Student: The target is a bacterial PIN domain-containing protein: MNLLLDTHALIWAANEPEKLPSAVRSAIEDPDNHIWISAVSAIEVAIKFRIGKLEGADELAKRFETVIAGFGFDQLPISVAHASLAGLLPFDHRDPFDRILIAQSQIEQYALVSNEKLFDQLGVIRFW

The starting nanobody, numbered sequentially along its chain, is: EVQLVESGGGLVQAGGSLRLSCVASGITNAFNLAAWYRQPPGNERDWVATIEGSSTIYADSVKGRFTVSRDNAKNTLYLQMNSLEPEDTATYYCWDQRHQIWGQGTLVTVSS

Folding the sequences together gives this model.
Amino acid sequence: MNLLLDTHALIWAANEPEKLPSAVRSAIEDPDNHIWISAVSAIEVAIKFRIGKLEGADELAKRFETVIAGFGFDQLPISVAHASLAGLLPFDHRDPFDRILIAQSQIEQYALVSNEKLFDQLGVIRFW
Amino acid sequence: EVQLVESGGGLVQAGGSLRLSCVASGITNAFNLAAWYRQPPGNERDWVATIEGSSTIYADSVKGRFTVSRDNAKNTLYLQMNSLEPEDTATYYCWDQRHQIWGQGTLVTVSS
Repeated sequence: MNLLLDTHALIWAANEPEKLPSAVRSAIEDPDNHIWISAVSAIEVAIKFRIGKLEGADELAKRFETVIAGFGFDQLPISVAHASLAGLLPFDHRDPFDRILIAQSQIEQYALVSNEKLFDQLGVIRFW
Repeated sequence: EVQLVESGGGLVQAGGSLRLSCVASGITNAFNLAAWYRQPPGNERDWVATIEGSSTIYADSVKGRFTVSRDNAKNTLYLQMNSLEPEDTATYYCWDQRHQIWGQGTLVTVSS
């Protein structure tokens, strides 16, 4: 199954995997699943690191591509189509990072791994 | 027109089984990435199971009791529900991610 992680799920998977629900952790570790990491998570992690809000995941911030490759996670770039849809999505959720993840989930047909229950109303299949 | 129609709901005793069907009409390639949800009376809609290709994942509350499958030739998504409990009482909905459409729902009532 193709699974797109939100940024919080990525941070926990890389740094504190015991904080993930057992079903989520098992799905991320299952070799039959493809785990996708959006470029939007790279900027969000980098921002959190710069402003001192990234607890204990310094290696992820400093060596993002190397760390996600080490876990066997695939990179998902942001396309013009992803960005355009993210801007046009007809709902009030204003976080542009979340809007990009939702758009990528819809366009690529990836299930979204997130604990954010509000995403259930935003046209994605959410797993948590 | 384009629609999803669920069927197979009804009244069943605890410990019983039901098989739900969701038929897609007016579209092809339905259910490549698809899910079942349920809405218990007076509660929010909850995720039940997801299928992508031949791969499946389940909510912890239904794992081992429910099985999602599809028949591409019939353009139909299925939910086999075994060992039903009163807590499984809900309206069940199917969702197709690509076409962004819900079914109308089918009511399942599990009595003790």

Tutor: The structures are all computed, so every effect on binding is a prediction rather than a measurement.

Student: What happens with the nanobody mutations Ala34Val and Gln97Ile?

Tutor: Predicted binding is much weaker, with no reliable pose. Ala34 only grazes target Ile125, but Gln97 in CDR3 hydrogen-bonds to the target backbone at Ser105 and Ile125. Isoleucine's side chain cannot do that, although this pair doesn't separate the effects.

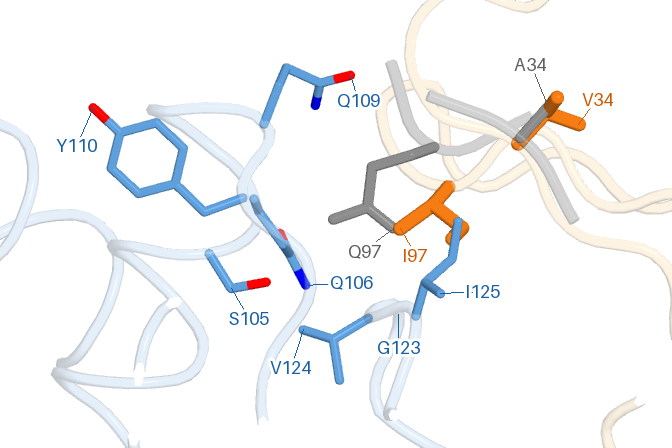
Gln97Ile and Ala34Val laid onto the parent pose near target Ser105, Gln109 and Ile125, with old side chains gray, new ones orange and target residues blue. The close-ups each come from a single predicted structure, whose polar contacts are dashed; some don't hold up in repeat predictions, and the text doesn't count them.

Student: And Thr56Ile with Ile57Val, in CDR2?

Tutor: Computed binding goes down. Val57 still rests against target Met1 and Phe127, position 56 loses its faint touch on Met1, and binder Arg98 stops packing against target Gln109. Either mutation could be responsible.

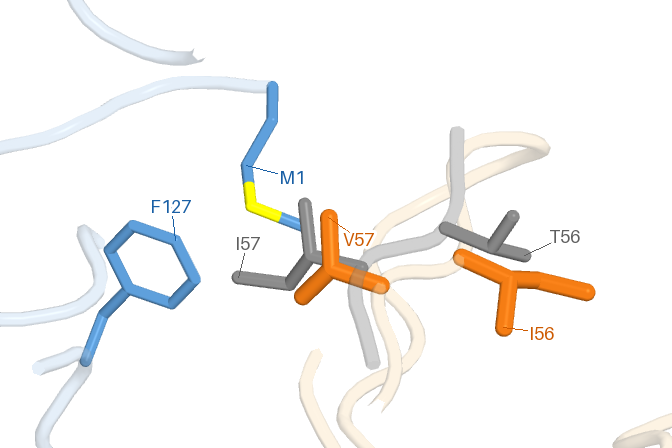
Ile57Val and Thr56Ile with target Met1 and Phe127.

Student: What about Leu33Phe with Gln100Arg?

Tutor: Predicted binding is far weaker, and the placement becomes uncertain. In the parent sequence, Leu33 in CDR1 nestles against target Gln109, Tyr110 and Ile125, while Gln100 in CDR3 hydrogen-bonds to the backbone of target Gly123. Both replacements are bulkier.

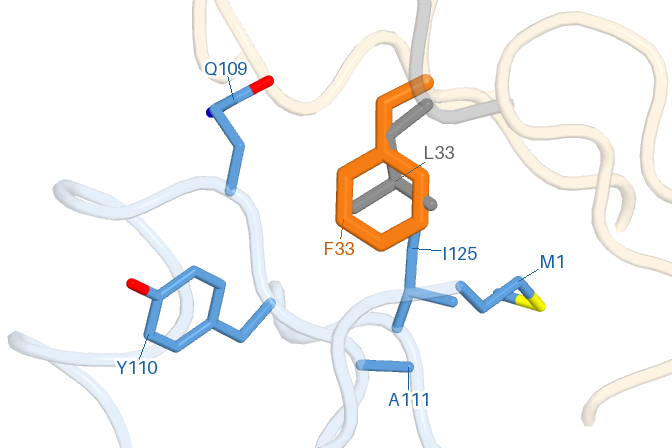
Leu33Phe with target Gln109, Tyr110 and Ile125.

Student: How does the mutant with Glu52Val and Gln97Met fare?

Tutor: Computed binding drops sharply, leaving no dependable pose. Glu52 in CDR2 normally hydrogen-bonds to the side chain and backbone of target Asn2. Nonpolar replacements here and at Gln97 probably leave the target's polar groups without partners.

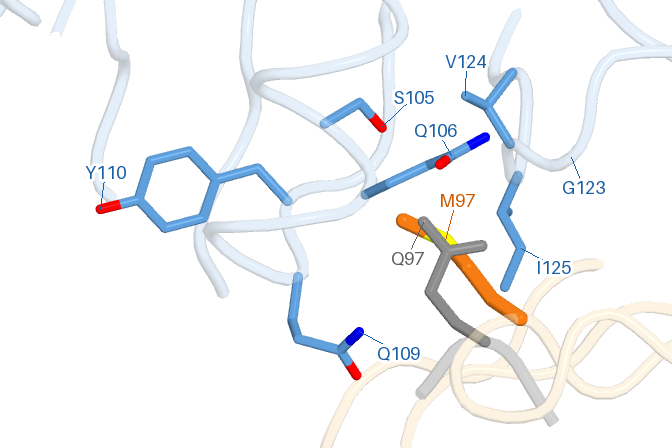
Gln97Met with target Ser105, Gln109 and Ile125.

Student: What does Gln100Arg do alone?

Tutor: It makes predicted binding much weaker. Arginine leaves target Gly123 to hydrogen-bond with target Gln106. Binder Asp46 gains a salt bridge with target Lys117, but binder Ser55 loses its hydrogen bond to target Met1, and Arg98 its packing. Such scattered changes suggest the nanobody shifts into a poorer fit.

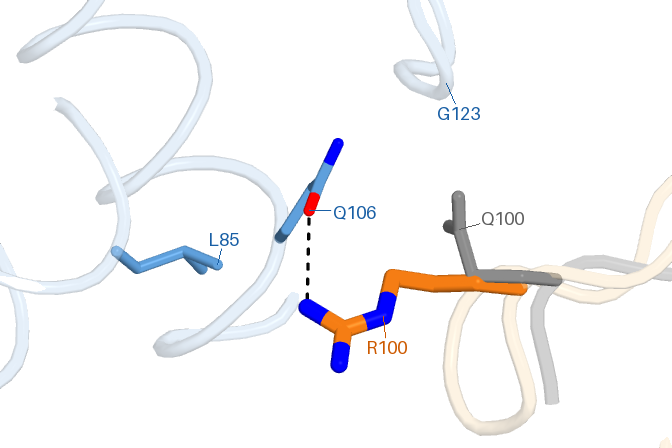
Gln100Arg with target Gln106 and Gly123.

Student: And Leu33Phe alone?

Tutor: Computed binding falls steeply, and no pose is convincing. The spot beside target Tyr110 and Ile125 seems to fit leucine better than a rigid aromatic ring. Each half of the earlier pair is therefore damaging by itself.

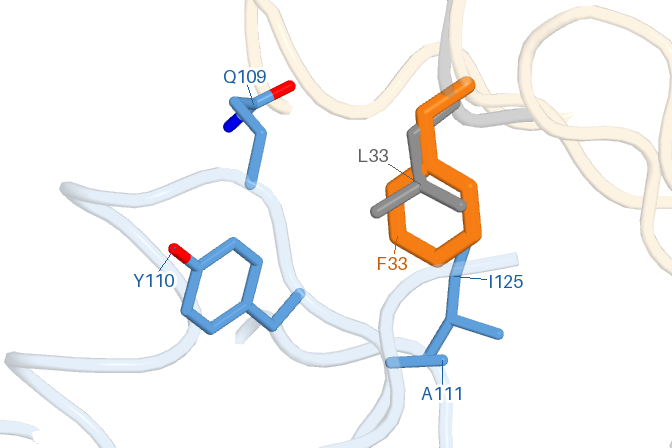
Leu33Phe laid onto the parent pose near target Gln109, Tyr110 and Ile125.

Student: What about Ile51Gln with Arg98Lys?

Tutor: Predicted binding is weaker. Position 51 only brushes target Met1 either way. Lys98 keeps the main-chain hydrogen bond to target Gln109 but loses the packing, and Ser55 loses its hydrogen bond. New contacts, including binder Asp60 with target Ser22, evidently don't compensate.

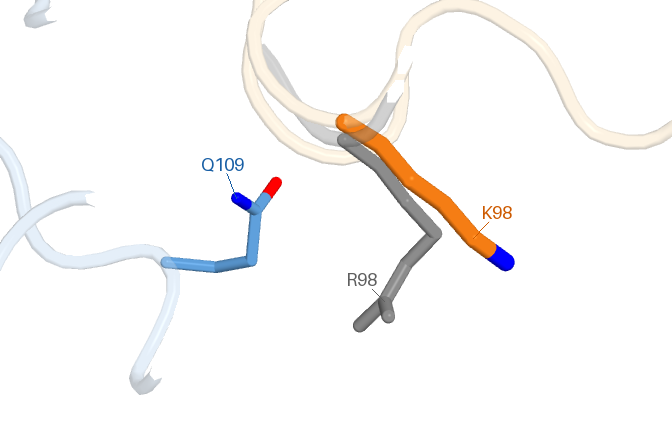
Arg98Lys with target Gln109.

Student: What follows from Ser55Ile?

Tutor: A large drop in computed binding, with no trustworthy pose. Ser55 in CDR2 lies against target Met1 and hydrogen-bonds to its backbone. Isoleucine removes the hydroxyl and adds bulk, and both may matter.

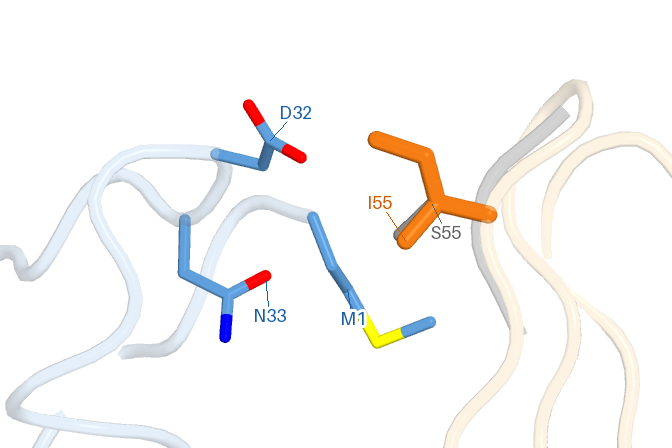
Ser55Ile with target Met1, Asp32 and Asn33.

Student: And Ser55Thr?

Tutor: Predicted binding is weaker, though less drastically. Threonine still packs against target Met1, yet the hydrogen bond disappears, as does Arg98's packing. A hydroxyl alone seems insufficient; the extra methyl may spoil its positioning.

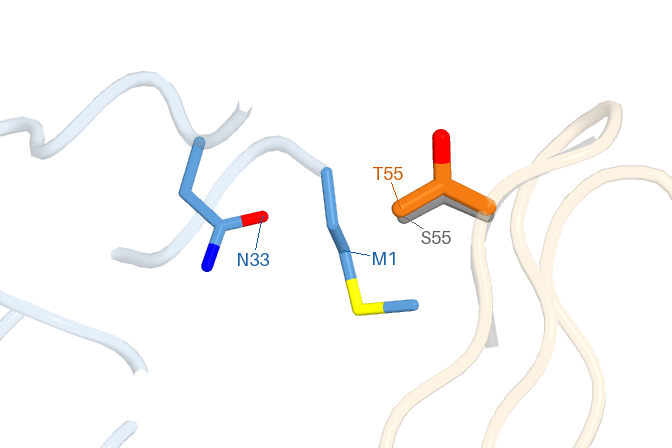
Ser55Thr with target Met1 and Asn33.

Student: How about Ile57Gln with Arg98Ala?

Tutor: Computed binding goes far down, and the pose is unresolved. Glutamine puts a polar group where Ile57 covers the target's greasy Met1 and Phe127, plausibly a poor match. Alanine also trims the side chain lying against target Gln109, so the blame can't be assigned.

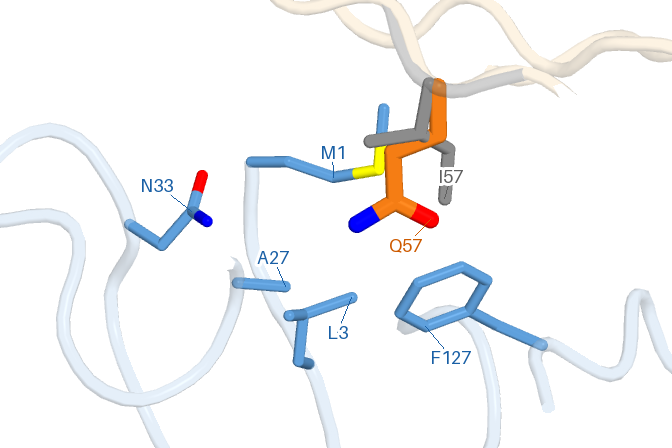
Ile57Gln laid onto the parent pose near target Met1 and Phe127.

Student: What does Ala34Asp do?

Tutor: Predicted binding is much weaker, with no settled pose. Alanine's faint contact with target Ile125 hardly explains this. The position usually faces a nanobody's core, where a charge could disturb CDR1.

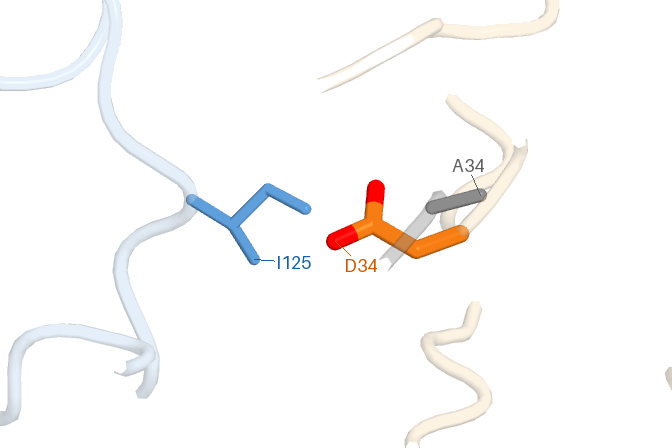
Ala34Asp laid onto the parent pose near target Ile125.

Student: And Glu52Leu with Arg98Lys?

Tutor: Computed binding plunges, and the nanobody has no clear placement. Leucine cannot reproduce glutamate's hydrogen bonds to target Asn2. That is a likely cost, though the lysine may contribute.

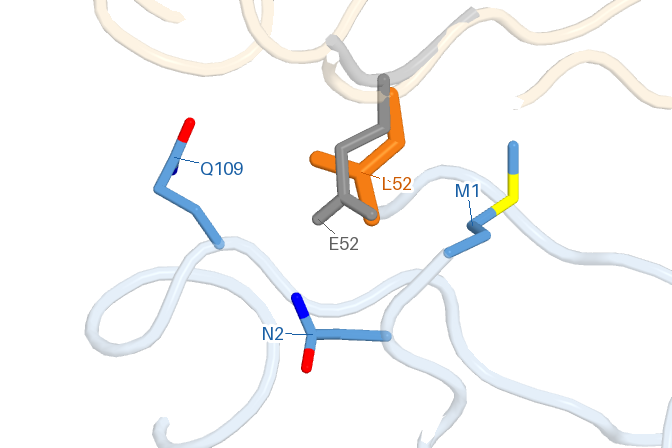
Glu52Leu laid onto the parent pose near target Met1 and Asn2.

Student: What about Ala34Val alone?

Tutor: Predicted binding is essentially unchanged, so the parent sequence stays. Valine, small and nonpolar like alanine, only skims target Ile125, while binder Leu33 picks up target Ala111. This points to Gln97Ile as the main problem in the first mutant.

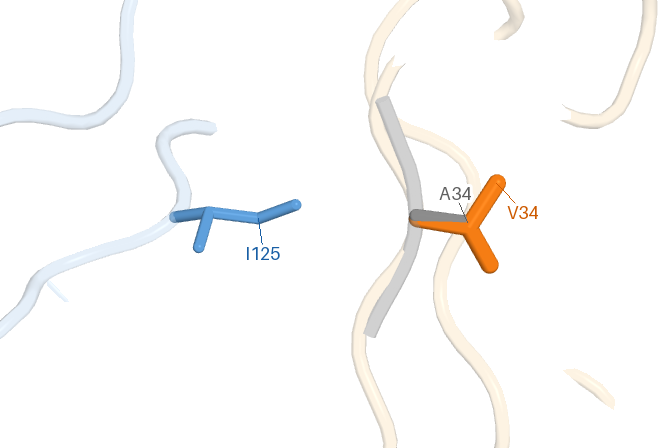
Ala34Val with target Ile125.

Student: How do Asn32His and Arg98Gly fare together?

Tutor: Computed binding goes up, and this mutant becomes the parent sequence. Asn32 in CDR1 has no stable contact, whereas histidine packs against target Gln109. Gly98 largely lets go of Gln109, and binder Gln100 gains packing on target Gln106. The ring may take over arginine's role while glycine lets CDR3 relax, but neither mutation is tested alone.

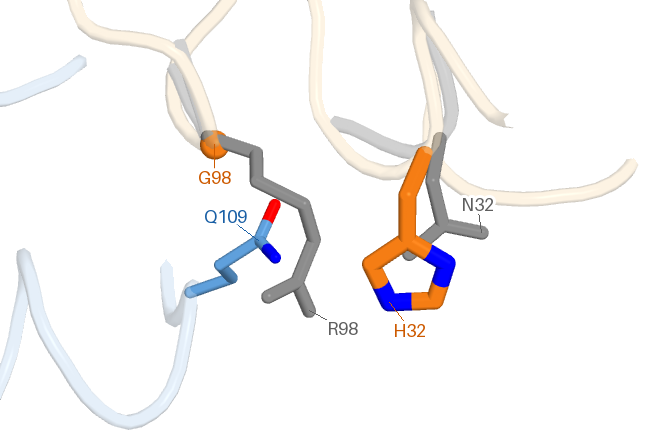
Arg98Gly and Asn32His with target Gln109.

Student: What about Thr50Leu, in CDR2?

Tutor: Predicted binding is much stronger, and this mutation is carried forward too. Leucine touches the same target residues, Met1 and Ile125, but its larger nonpolar side chain probably fills the space between them better. Hydrogen bonds also appear from binder Leu33's backbone to target Gln109, and from binder Trp47 to the backbone of target Arg126, suggesting closer seating.

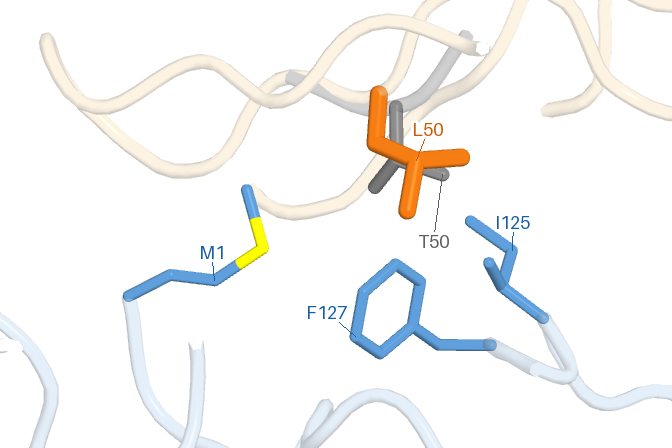
Thr50Leu with target Met1, Ile125 and Phe127.

Student: And Ser55Val on this parent sequence?

Tutor: Computed binding goes down. Valine keeps the packing against target Met1 but loses the hydrogen bond, and binder Gln97 loses one to target Ser105. Every branched replacement tried here does worse, suggesting that serine's small size and hydroxyl work together.

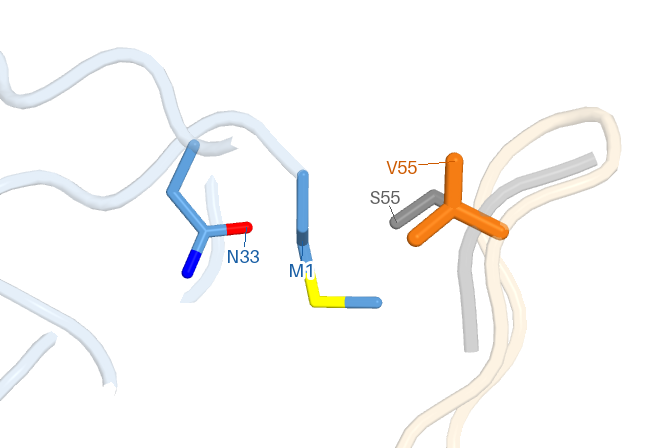
Ser55Val with target Met1 and Asn33.

Student: What happens with Leu33Lys?

Tutor: Predicted binding is far weaker, with no credible pose. Lysine would bring a charge into leucine's place against target Tyr110 and Ile125. Taken with phenylalanine, this suggests that both shape and nonpolar character matter.

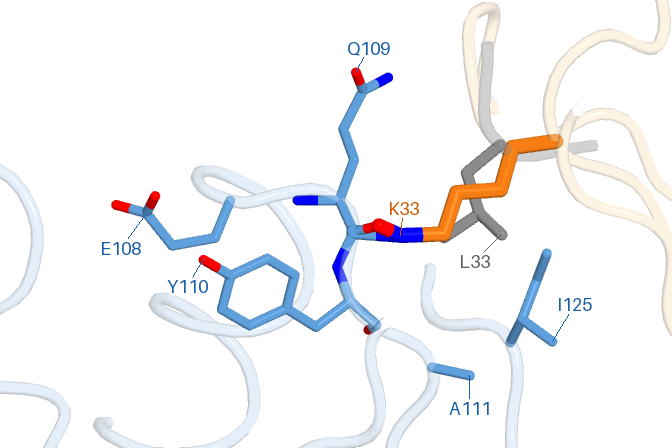
Leu33Lys with target Gln109, Tyr110 and Ile125.

Student: How about Glu52Ile with Gly98Lys?

Tutor: Computed binding falls heavily, and the pose is unreliable. Isoleucine offers target Asn2 no hydrogen-bonding side chain, and lysine might crowd binder His32 near target Gln109. Their shares can't be separated.

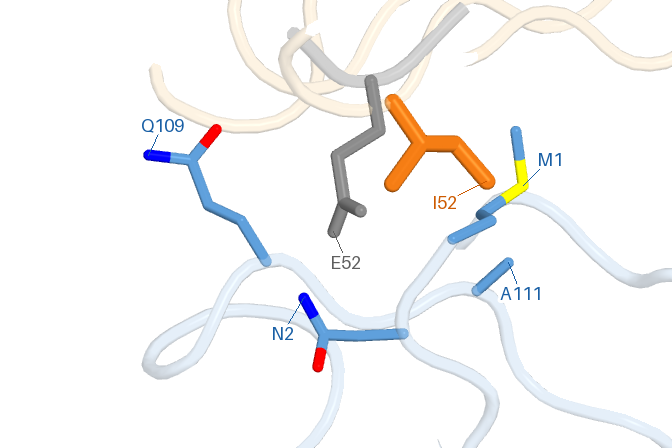
Glu52Ile laid onto the parent pose near target Met1 and Asn2.

Student: And Ile51Leu with Glu52Tyr?

Tutor: Predicted binding is much weaker, without a well-defined pose. Ile51 has only marginal contact with target Met1, so suspicion falls on tyrosine, whose bulky ring is unlikely to reproduce glutamate's bonds to target Asn2.

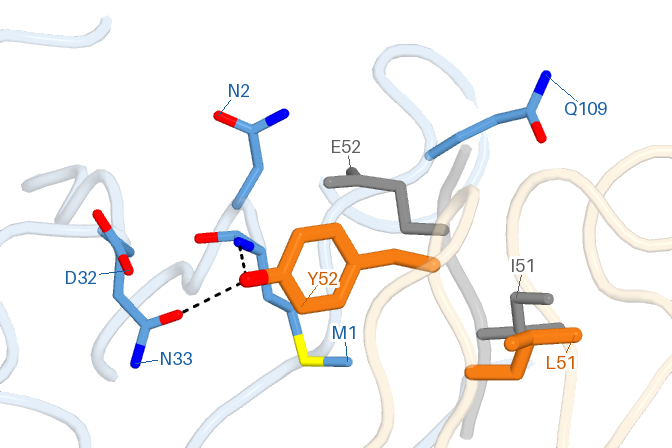
Glu52Tyr and Ile51Leu with target Met1, Asn2 and Asn33.

Student: Which design is best overall?

Tutor: The one carrying Asn32His, Thr50Leu and Arg98Gly, with a confidently modeled interface and much stronger predicted binding than the start: EVQLVESGGGLVQAGGSLRLSCVASGITNAFHLAAWYRQPPGNERDWVALIEGSSTIYADSVKGRFTVSRDNAKNTLYLQMNSLEPEDTATYYCWDQGHQIWGQGTLVTVSS

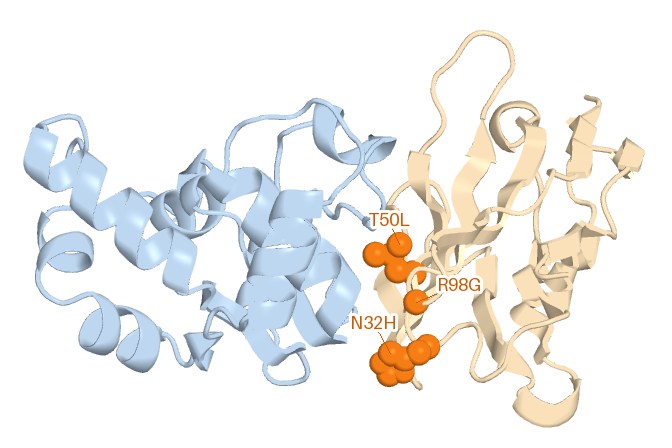
The final complex, with the target pale blue, the binder pale orange and side chains that differ from the start as orange spheres.

Student: What does this target want from a binder?

Tutor: The predictions favor nonpolar cover for the target's Met1, Tyr110, Ile125 and Phe127, supplied by binder Leu33, Ala35, Trp47, Leu50, Ile57 and Trp95. Leucine suits position 33 and clearly outperforms threonine at 50.

Around that patch, they favor well-placed polar side chains: binder Glu52 for target Asn2, Ser55 for the Met1 backbone, Gln97 for the Ser105 and Ile125 backbones, and Gln100 for the Gly123 backbone. The case for Glu52 and Gln97 is less direct, because they change only in paired mutations. Near target Gln109, binder His32 and Gly98 are favored as a pair.

The predictions argue against an aromatic ring or a charge at binder position 33, aspartate at 34, branched side chains at 55, arginine at 100, and trading the hydrogen bonds at 52 or 97 for hydrophobic bulk.